The target was a bacterial protein containing a Roadblock/LAMTOR2 domain. Its binding site was formed mostly by two loops, bordered by helices, and mixed hydrophobic side chains with charged ones.

Target sequence: MALETHLAELKEIKGYKAAAIMNFTGEILAYDSIDKNINLDVVGATFNDIFRSAHDASQKIGLEACKETTINTPKGIIVMRCSGVDAKVHFHLIAILVADGNQALMKMKIEQIVPAIMKELS

Starting minibinder, 72 residues: GVIDEARRRAAGVKNRKQAREVRRYLFNLAKEQVQLVRQGKLSMKELIEADNVIFQLDRHVQELEQKYGRRQ

Predicted starting complex, target first:
């Protein structure tokens, strides 16, 4: 099983701090981190709730399920991506960057690895 | 099994209170499956299969919760 191998592809992106694959409850299935001060279980529980709220809000106003959420803070960027509510395998991917990290490239790379992760989990 | 029970409970939802109770049950059930993998009692493949079913049941019950919350 090489879920961590897929996450390792994100390490090359400028500003990378951590990433995780989670189920819909925010439980960590696989993770990678270069910052030992980041508690990924807390991140998973907290930001998964935020992402699920984005799903709910988008549905309520007719925009359908939320695919991606980005949170920008003075000290970091959080990118969250859903494999898709109707995907064969449903999971969430979260990535954390420093504030001046390359979020555009991170989003592009996430788009590339989500299908590979889904195939691995299928 | 646990999945059949989850389906039965989701199918039995008749009001908003029951929907909320079943959603809590489904959420905890999904968390329990992950713990079984960490204990070596469930394979990752088995977890993903169960998790996907539980997630779809949660979506269904969420729709019922919203429907019953509108008093319709």
């Amino acid at each position: 099983m090489a879920l961590e191998t897929h996450l390792a592809e994100l390490k090359e992106i400028k500003g990378y701090k951590a990433a995780a694959i989670m189920n819909f409850t925010g439980e960590i299935l696989a993770y990678d981190s270069i910052d030992k001060n980041i508690n990924l279980d807390v991140v998973g529980a907290t930001f998964n709730d935020i992402f699920r709220s984005a799903h709910d809000a988008s549905q309520k106003i007719g925009l359908e399920a939320c695919k991606e959420t980005t949170i920008n803070t003075p000290k970091g960027i959080i990118v969250m991506r859903c494999s898709g509510v109707d995907a064969k395998v449903h999971f969430h991917l979260i990535a954390i960057l420093v504030a001046d990290g390359n979020q555009a490239l991170m989003k592009m790379k996430i788009e590339q690895i989500v299908p590979a992760i889904m195939k691995e989990l299928s | 099994g646990v999945i059949d029970e989850a389906r039965r409970r989701a199918a039995g939802v008749k009001n908003r209170k029951q929907a909320r109770e079943v959603r809590r049950y489904l959420f905890n059930l999904a968390k329990e499956q992950v713990q079984l993998v960490r204990q070596g009692k469930l394979s990752m493949k088995e977890l993903i299969e169960a998790d996907n079913v539980i997630f779809q049941l949660d979506r269904h019950v969420q729709e019922l919760e919203q429907k019953y919350g509108r008093r319709q």

The binder's second helix lay against the target loop carrying Phe24, Thr25 and Glu27, while its third helix spanned that loop and the one running from Val85 to His90. All structures here were predicted, and the changes in binding came from a computational model's assessment of them, with nothing measured. Each round made one mutation in the template, the best design up to that point.

The first round tried K31P, and the predicted outcome was a large loss of affinity. In the binder's second helix, Lys31 had rested against the target's Thr25 and formed a salt bridge with its Glu27. The proline variant could not be placed reliably on the target. Proline removes the charge and lacks the backbone NH that a helix needs, so both may have mattered.

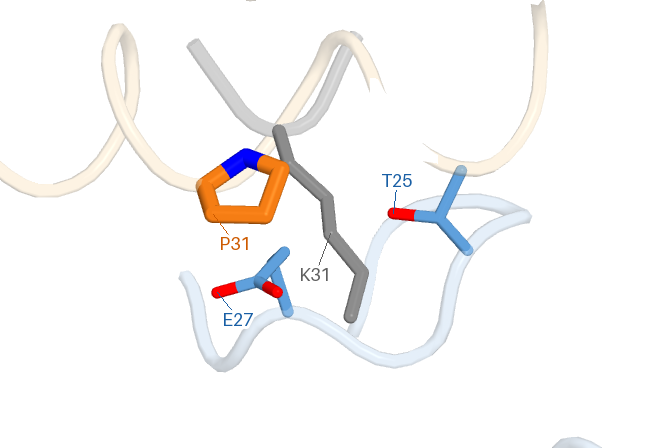
K31P beside target Thr25 and Glu27, with the old side chain gray, the new one orange and target residues blue. Throughout, dashed lines are the polar contacts of just the one model drawn; the discussion ignores those that don't recur across predictions.

The binder bearing K31H was predicted to engage the target far less tightly than the template did. Histidine touched and hydrogen-bonded to target Glu27, but gave up the salt bridge and the contact with target Thr25. Binder Arg38 also lost its hydrogen bond to the backbone of target Ile28. A shorter, mostly neutral ring seemed unable to replace lysine's reach and charge.

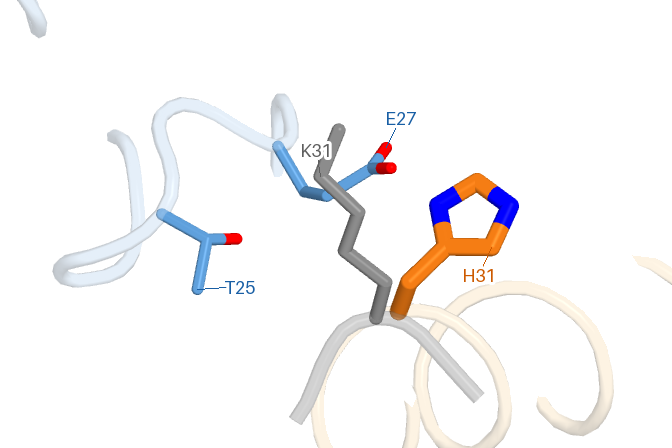
K31H with target Thr25 and Glu27.

The model judged F27H detrimental. Like the original phenylalanine, histidine at this second-helix position lay against target Phe24 and Thr25, although binder Met44 lost touch with target Met1. The unchanged local contacts explained little, but a smaller, more polar ring may have buried less hydrophobic surface.

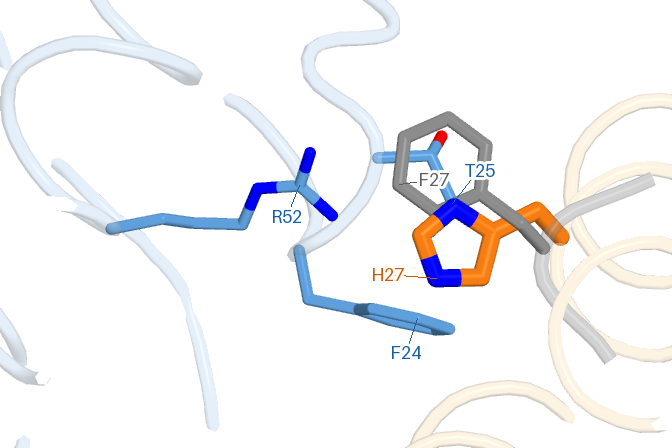
F27H among target Phe24, Thr25 and Arg52.

With F55S, the modelled interaction was severely undermined. Phe55, in the binder's third helix, had bridged the two target loops by touching Phe24, Val85 and His90. Serine no longer reached Val85, and binder Arg59 traded its salt bridge with target Asp86 for contacts with His90. Binder Asn52 settled against target Val89, but that apparently could not make up for removing a large hydrophobic ring.

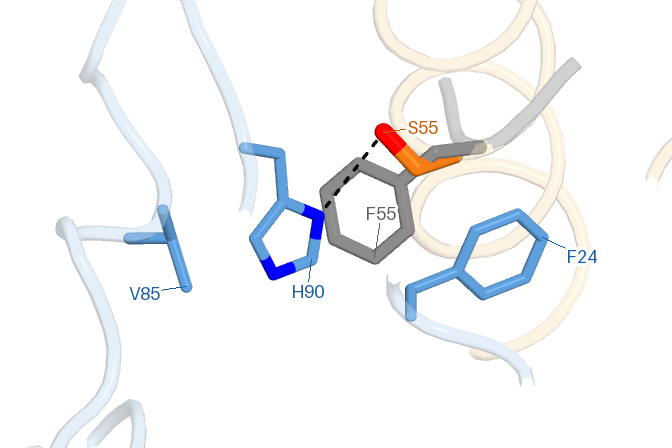
F55S with target Phe24, Val85 and His90.

After F27K, the complex was expected to form less readily. Lysine kept the contact with target Thr25 but lost the one with Phe24, and brought a positive charge close to the target's Arg52. Binder Met44 again left target Met1. Poorer packing and charge repulsion were both plausible causes.

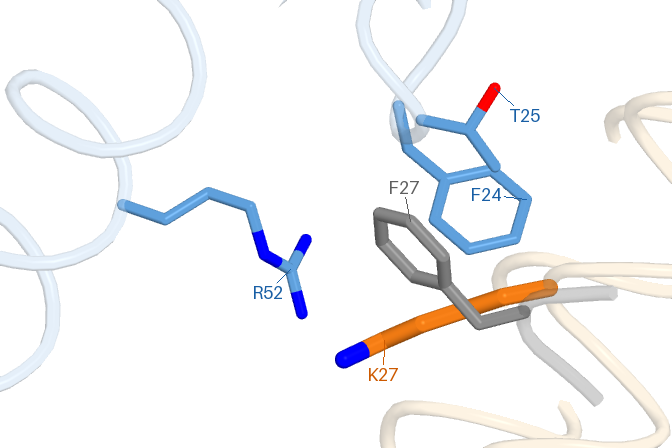
F27K near target Phe24, Thr25 and Arg52.

The predicted effect of N52W on affinity was beneficial. Asn52, in the binder's third helix, had only grazed target Lys88, Val89 and His90, whereas tryptophan lay against Ala87 and Lys88. Binder Val34 and Met44 also gained contact with target Leu29, while binder Asp51, Gln56 and Asp58 gave up some interactions. The broad indole ring probably helped by covering loop surface that asparagine had left open. N52W entered the template.

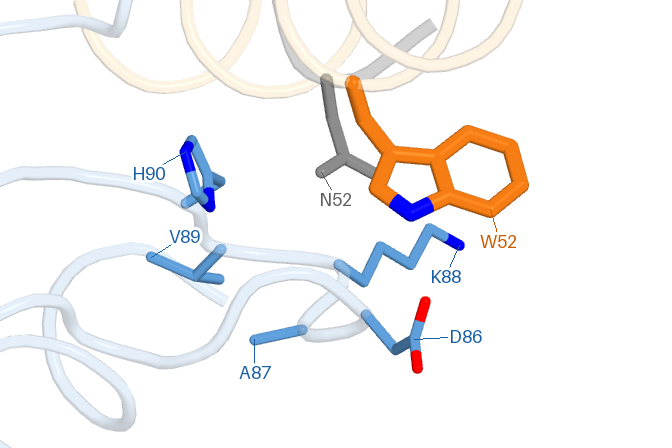
N52W beside the target loop from Asp86 to His90.

For Q56F, the computed outcome was a loss of affinity. In the new template, the binder's third-helix Gln56 only brushed target Val85, and phenylalanine found no lasting partner. These contacts did not explain the loss, though an exposed aromatic ring would offer little in return for removing a polar group.

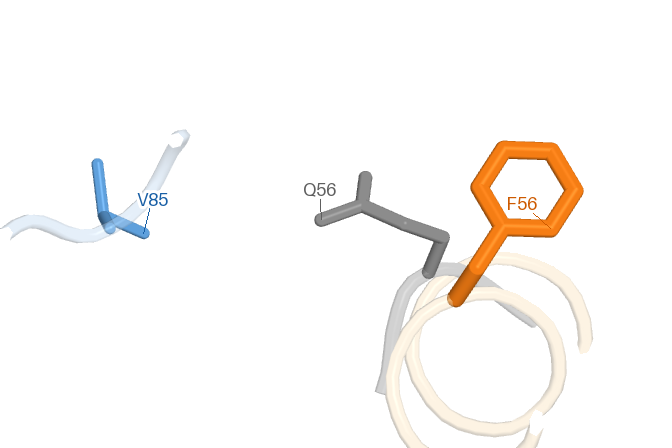
Q56F near target Val85.

With A30G, the binder was predicted to hold the target more tightly than the template did. Ala30, in the binder's second helix, had touched target Phe24, while glycine instead made a backbone hydrogen bond to target Asn23. Binder Val34 also reached Asn23, and binder Gln35 and Gln56 hydrogen-bonded to the target's Glu27 and Val85 backbone, respectively. Glycine usually destabilizes a helix, but removing the methyl group may have allowed a closer fit. A30G was carried forward alongside N52W.

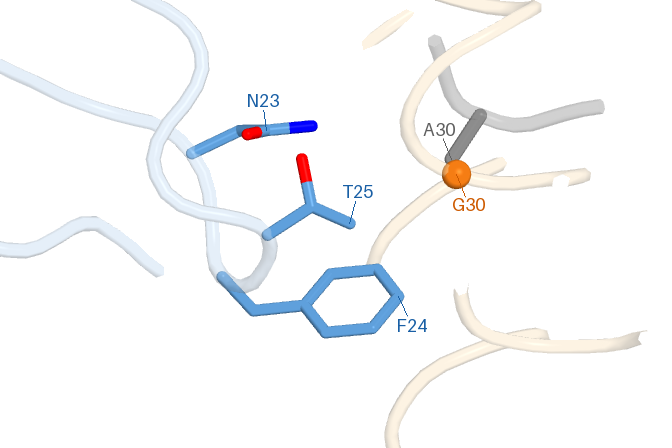
A30G with target Asn23, Phe24 and Thr25.

The computed verdict on R71Q was that it made little difference. This position sat in a loop at the binder's C-terminal end, where neither arginine nor glutamine kept hold of the target, so there was presumably little to gain or lose. The template retained Arg71.

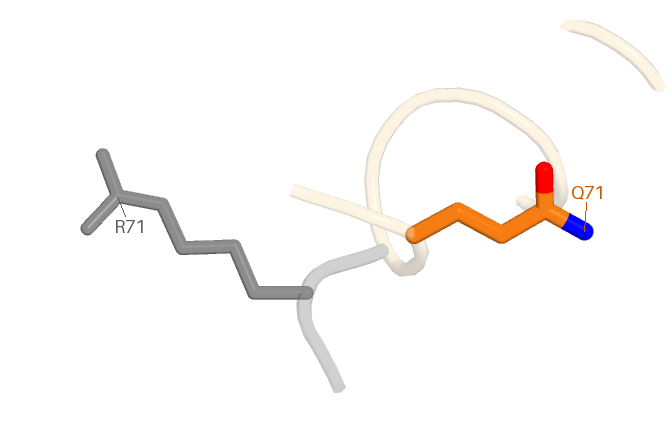
R71Q, with the old binder overlaid on the new pose and no target residue near enough to draw.

Through L26V, the modelled interaction was reinforced. Both leucine and valine at this second-helix position only skimmed target Phe24, so direct contact did not account for the gain. Elsewhere, binder Trp52 gained a hydrogen bond to the backbone of target Ala87, binder Asp58 returned to target Phe24, and binder Gln62 exchanged its hydrogen bond to target Asp56 for packing. The smaller side chain may have let the helices settle differently. L26V joined the template.

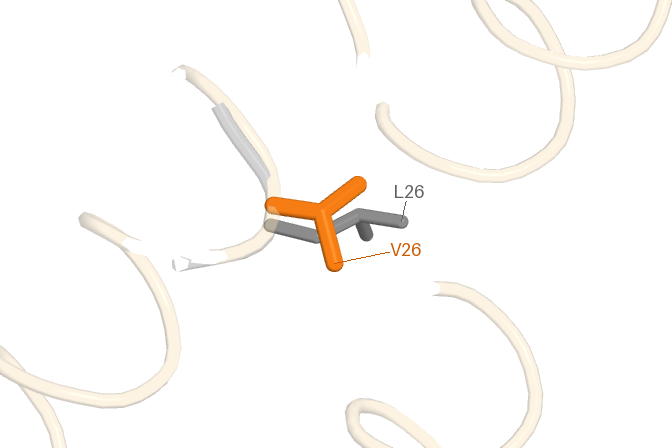
L26V, with no target residue close enough to be shown.

Upon M44F, the complex was predicted to form less readily. Met44, in the binder's third helix, now leaned on target Leu121, and phenylalanine did the same. The contacts gave no clear reason for the loss, although flexible methionine may have suited this spot better than a rigid ring.

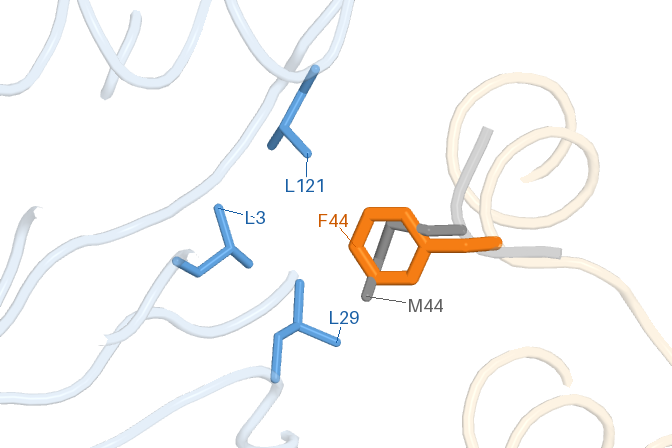
M44F among target Leu3, Leu29 and Leu121.

F27H was tried again on the updated template, and its expected effect on affinity was strongly detrimental. Binder Phe27 now lay against target Thr25 and Arg52, but histidine reached only Thr25. Binder Arg23 lost a salt bridge with target Asp56, and binder Trp52 and Gln56 lost their hydrogen bonds to the target backbone. The phenyl ring thus seemed to help seat both helices.

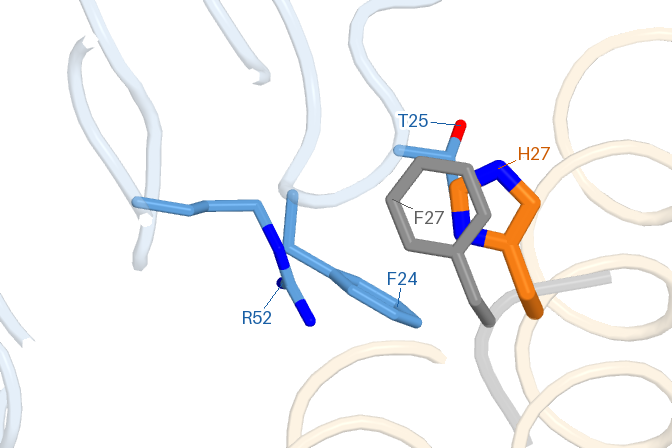
F27H in the updated template, with target Phe24, Thr25 and Arg52.

For F27T, the prediction was a loss of affinity. Threonine stayed against target Thr25 and hydrogen-bonded to target Arg52, where phenylalanine had packed. Binder Gln62 gained a hydrogen bond to target Asp56, while binder Gln56 lost its bond to target Val85. The new polar contacts apparently did not replace an aromatic face, which can lie favorably against arginine.

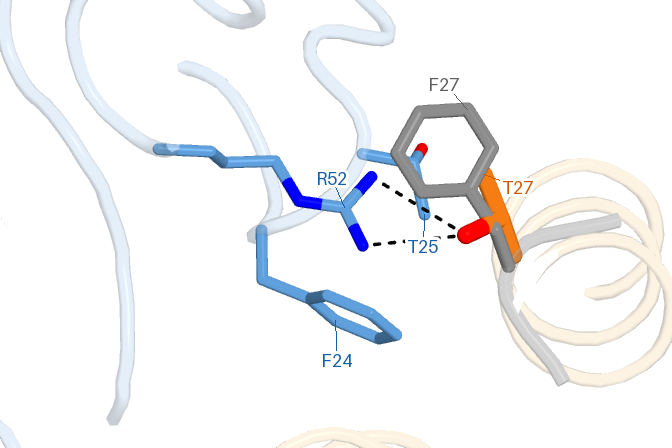
F27T beside target Phe24, Thr25 and Arg52.

The binder carrying K31E was modelled as engaging the target less tightly than the template did. Glutamate preserved the packing against target Thr25 and Glu27, but replaced the salt bridge with neighboring negative charges, the likely source of the penalty. The retained packing may explain why the loss was milder than with proline or histidine, although those were tried on an earlier template.

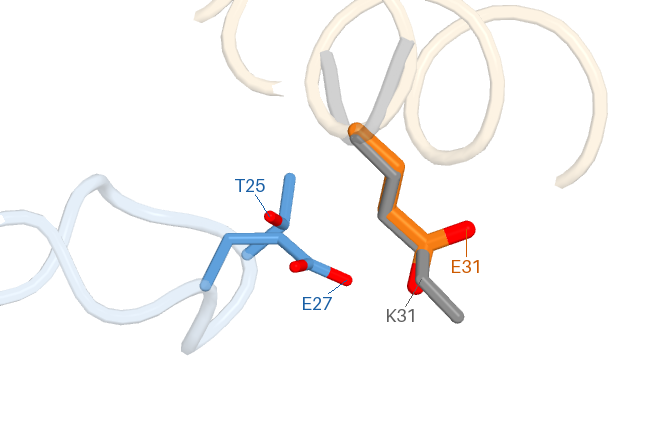
K31E with target Thr25 and Glu27.

The model found R59N inconsequential. Arg59, in the binder's third helix, had formed a salt bridge with target Asp86, touched target Val85 and hydrogen-bonded to its backbone. Asparagine merely brushed target His55 and Val85. Binder Trp52 and Gln56 lost their hydrogen bonds to the target backbone, but Trp52 gained packing against target Asp86 and Ala87, perhaps in compensation. Exposed salt bridges often contribute little because water competes for both charges. The template kept Arg59.

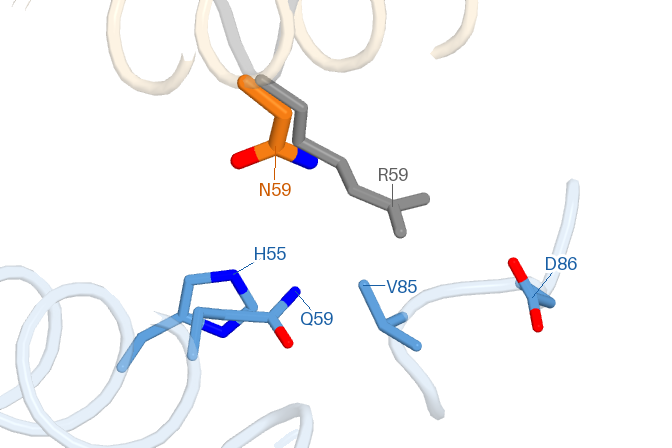
R59N with the target's His55, Gln59, Val85 and Asp86.

Owing to D58S, the predicted interaction was weakened. Asp58, in the binder's third helix, had touched target Phe24 and paired with target Arg52, whereas serine scarcely reached Phe24. Binder Phe27 also lost contact with Arg52, and binder Arg23 lost both its salt bridge to target Asp56 and its unfavorable closeness to Arg52. Binder Met44 and Lys45 picked up contacts with target leucines, apparently too little to compensate. The aspartate may have held the target's arginine in position for the phenyl ring.

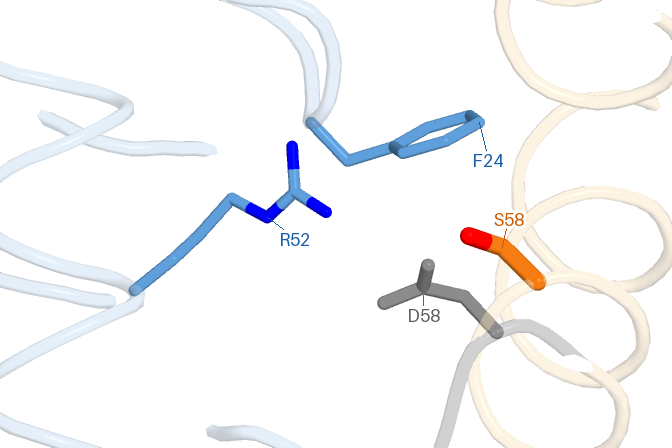
D58S near target Phe24 and Arg52.

When F27K was repeated on this template, the complex was expected to form far less readily. Lysine hardly met target Thr25 and lost the packing against target Arg52. Along the same binder helix, Arg23, Gly30 and Lys31 lost their links to target Asp56, Asn23 and Thr25, respectively, suggesting that much of the helix had loosened.

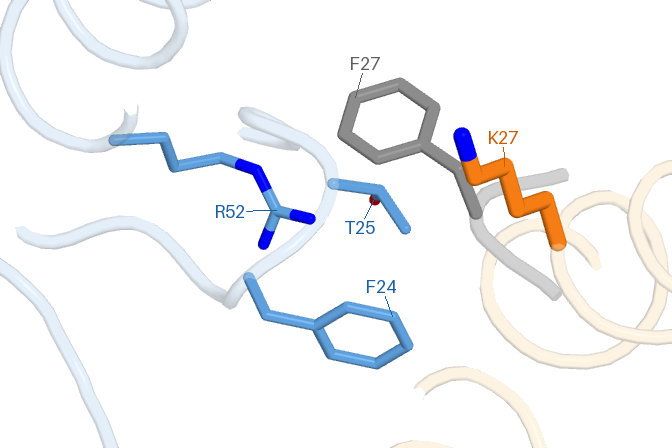
F27K in the updated template, with target Phe24, Thr25 and Arg52.

The computed effect of F55M on affinity was detrimental. Methionine kept target Phe24 and His90 within reach but, like serine, missed Val85. Binder Lys45 gained contact with target Leu121, while binder Arg23, Trp52 and Gln56 lost polar interactions. Hydrophobic character alone seemed insufficient without the ring's breadth.

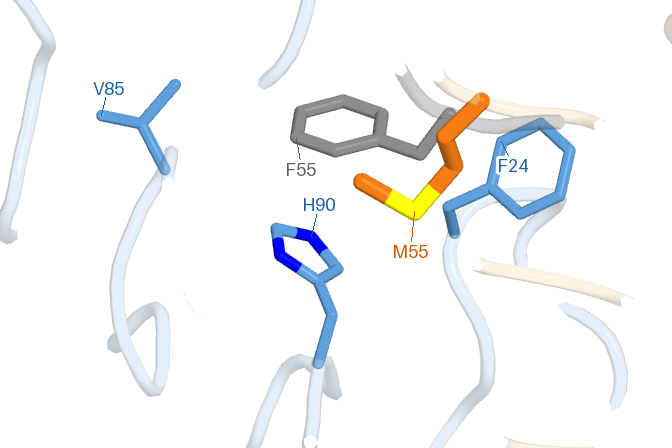
F55M among target Phe24, Val85 and His90.

The best design overall combined L26V, A30G and N52W, and was predicted to bind far better than the starting minibinder, with a confidently modelled interface.

Final sequence: GVIDEARRRAAGVKNRKQAREVRRYVFNLGKEQVQLVRQGKLSMKELIEADWVIFQLDRHVQELEQKYGRRQ

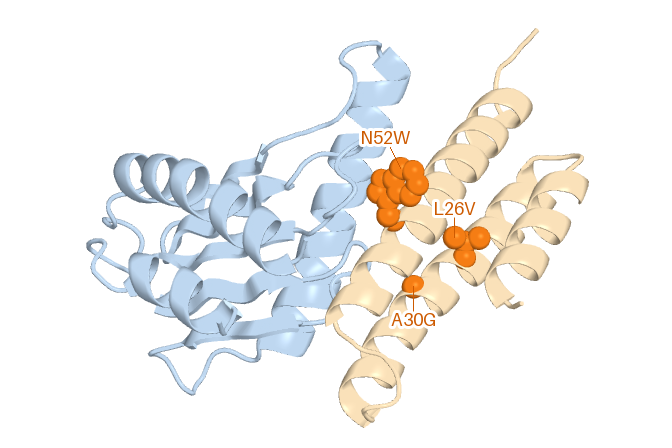
The whole final complex, with the target pale blue, the binder pale orange and the changes L26V, A30G and N52W as orange spheres.

Taken together, the predictions favored phenylalanine at binder positions 27 and 55, the first against target Thr25 and Arg52 and the second across target Phe24, Val85 and His90. They also favored complementary charges, with binder Lys31 facing target Glu27 and binder Asp58 facing target Arg52. The gains came from a broad tryptophan at binder position 52 over target Ala87 and Lys88, a glycine at 30 whose backbone reached target Asn23, and a smaller valine at 26 that seemed to act indirectly.

The binder's arginines at 59 and 71 tolerated the neutral replacements tried. The choices to avoid, by these predictions, were polar or charged residues at binder position 27, smaller or more flexible ones at 55, proline, histidine or a negative charge at 31, loss of the acid at 58, and phenylalanine at 44 or 56.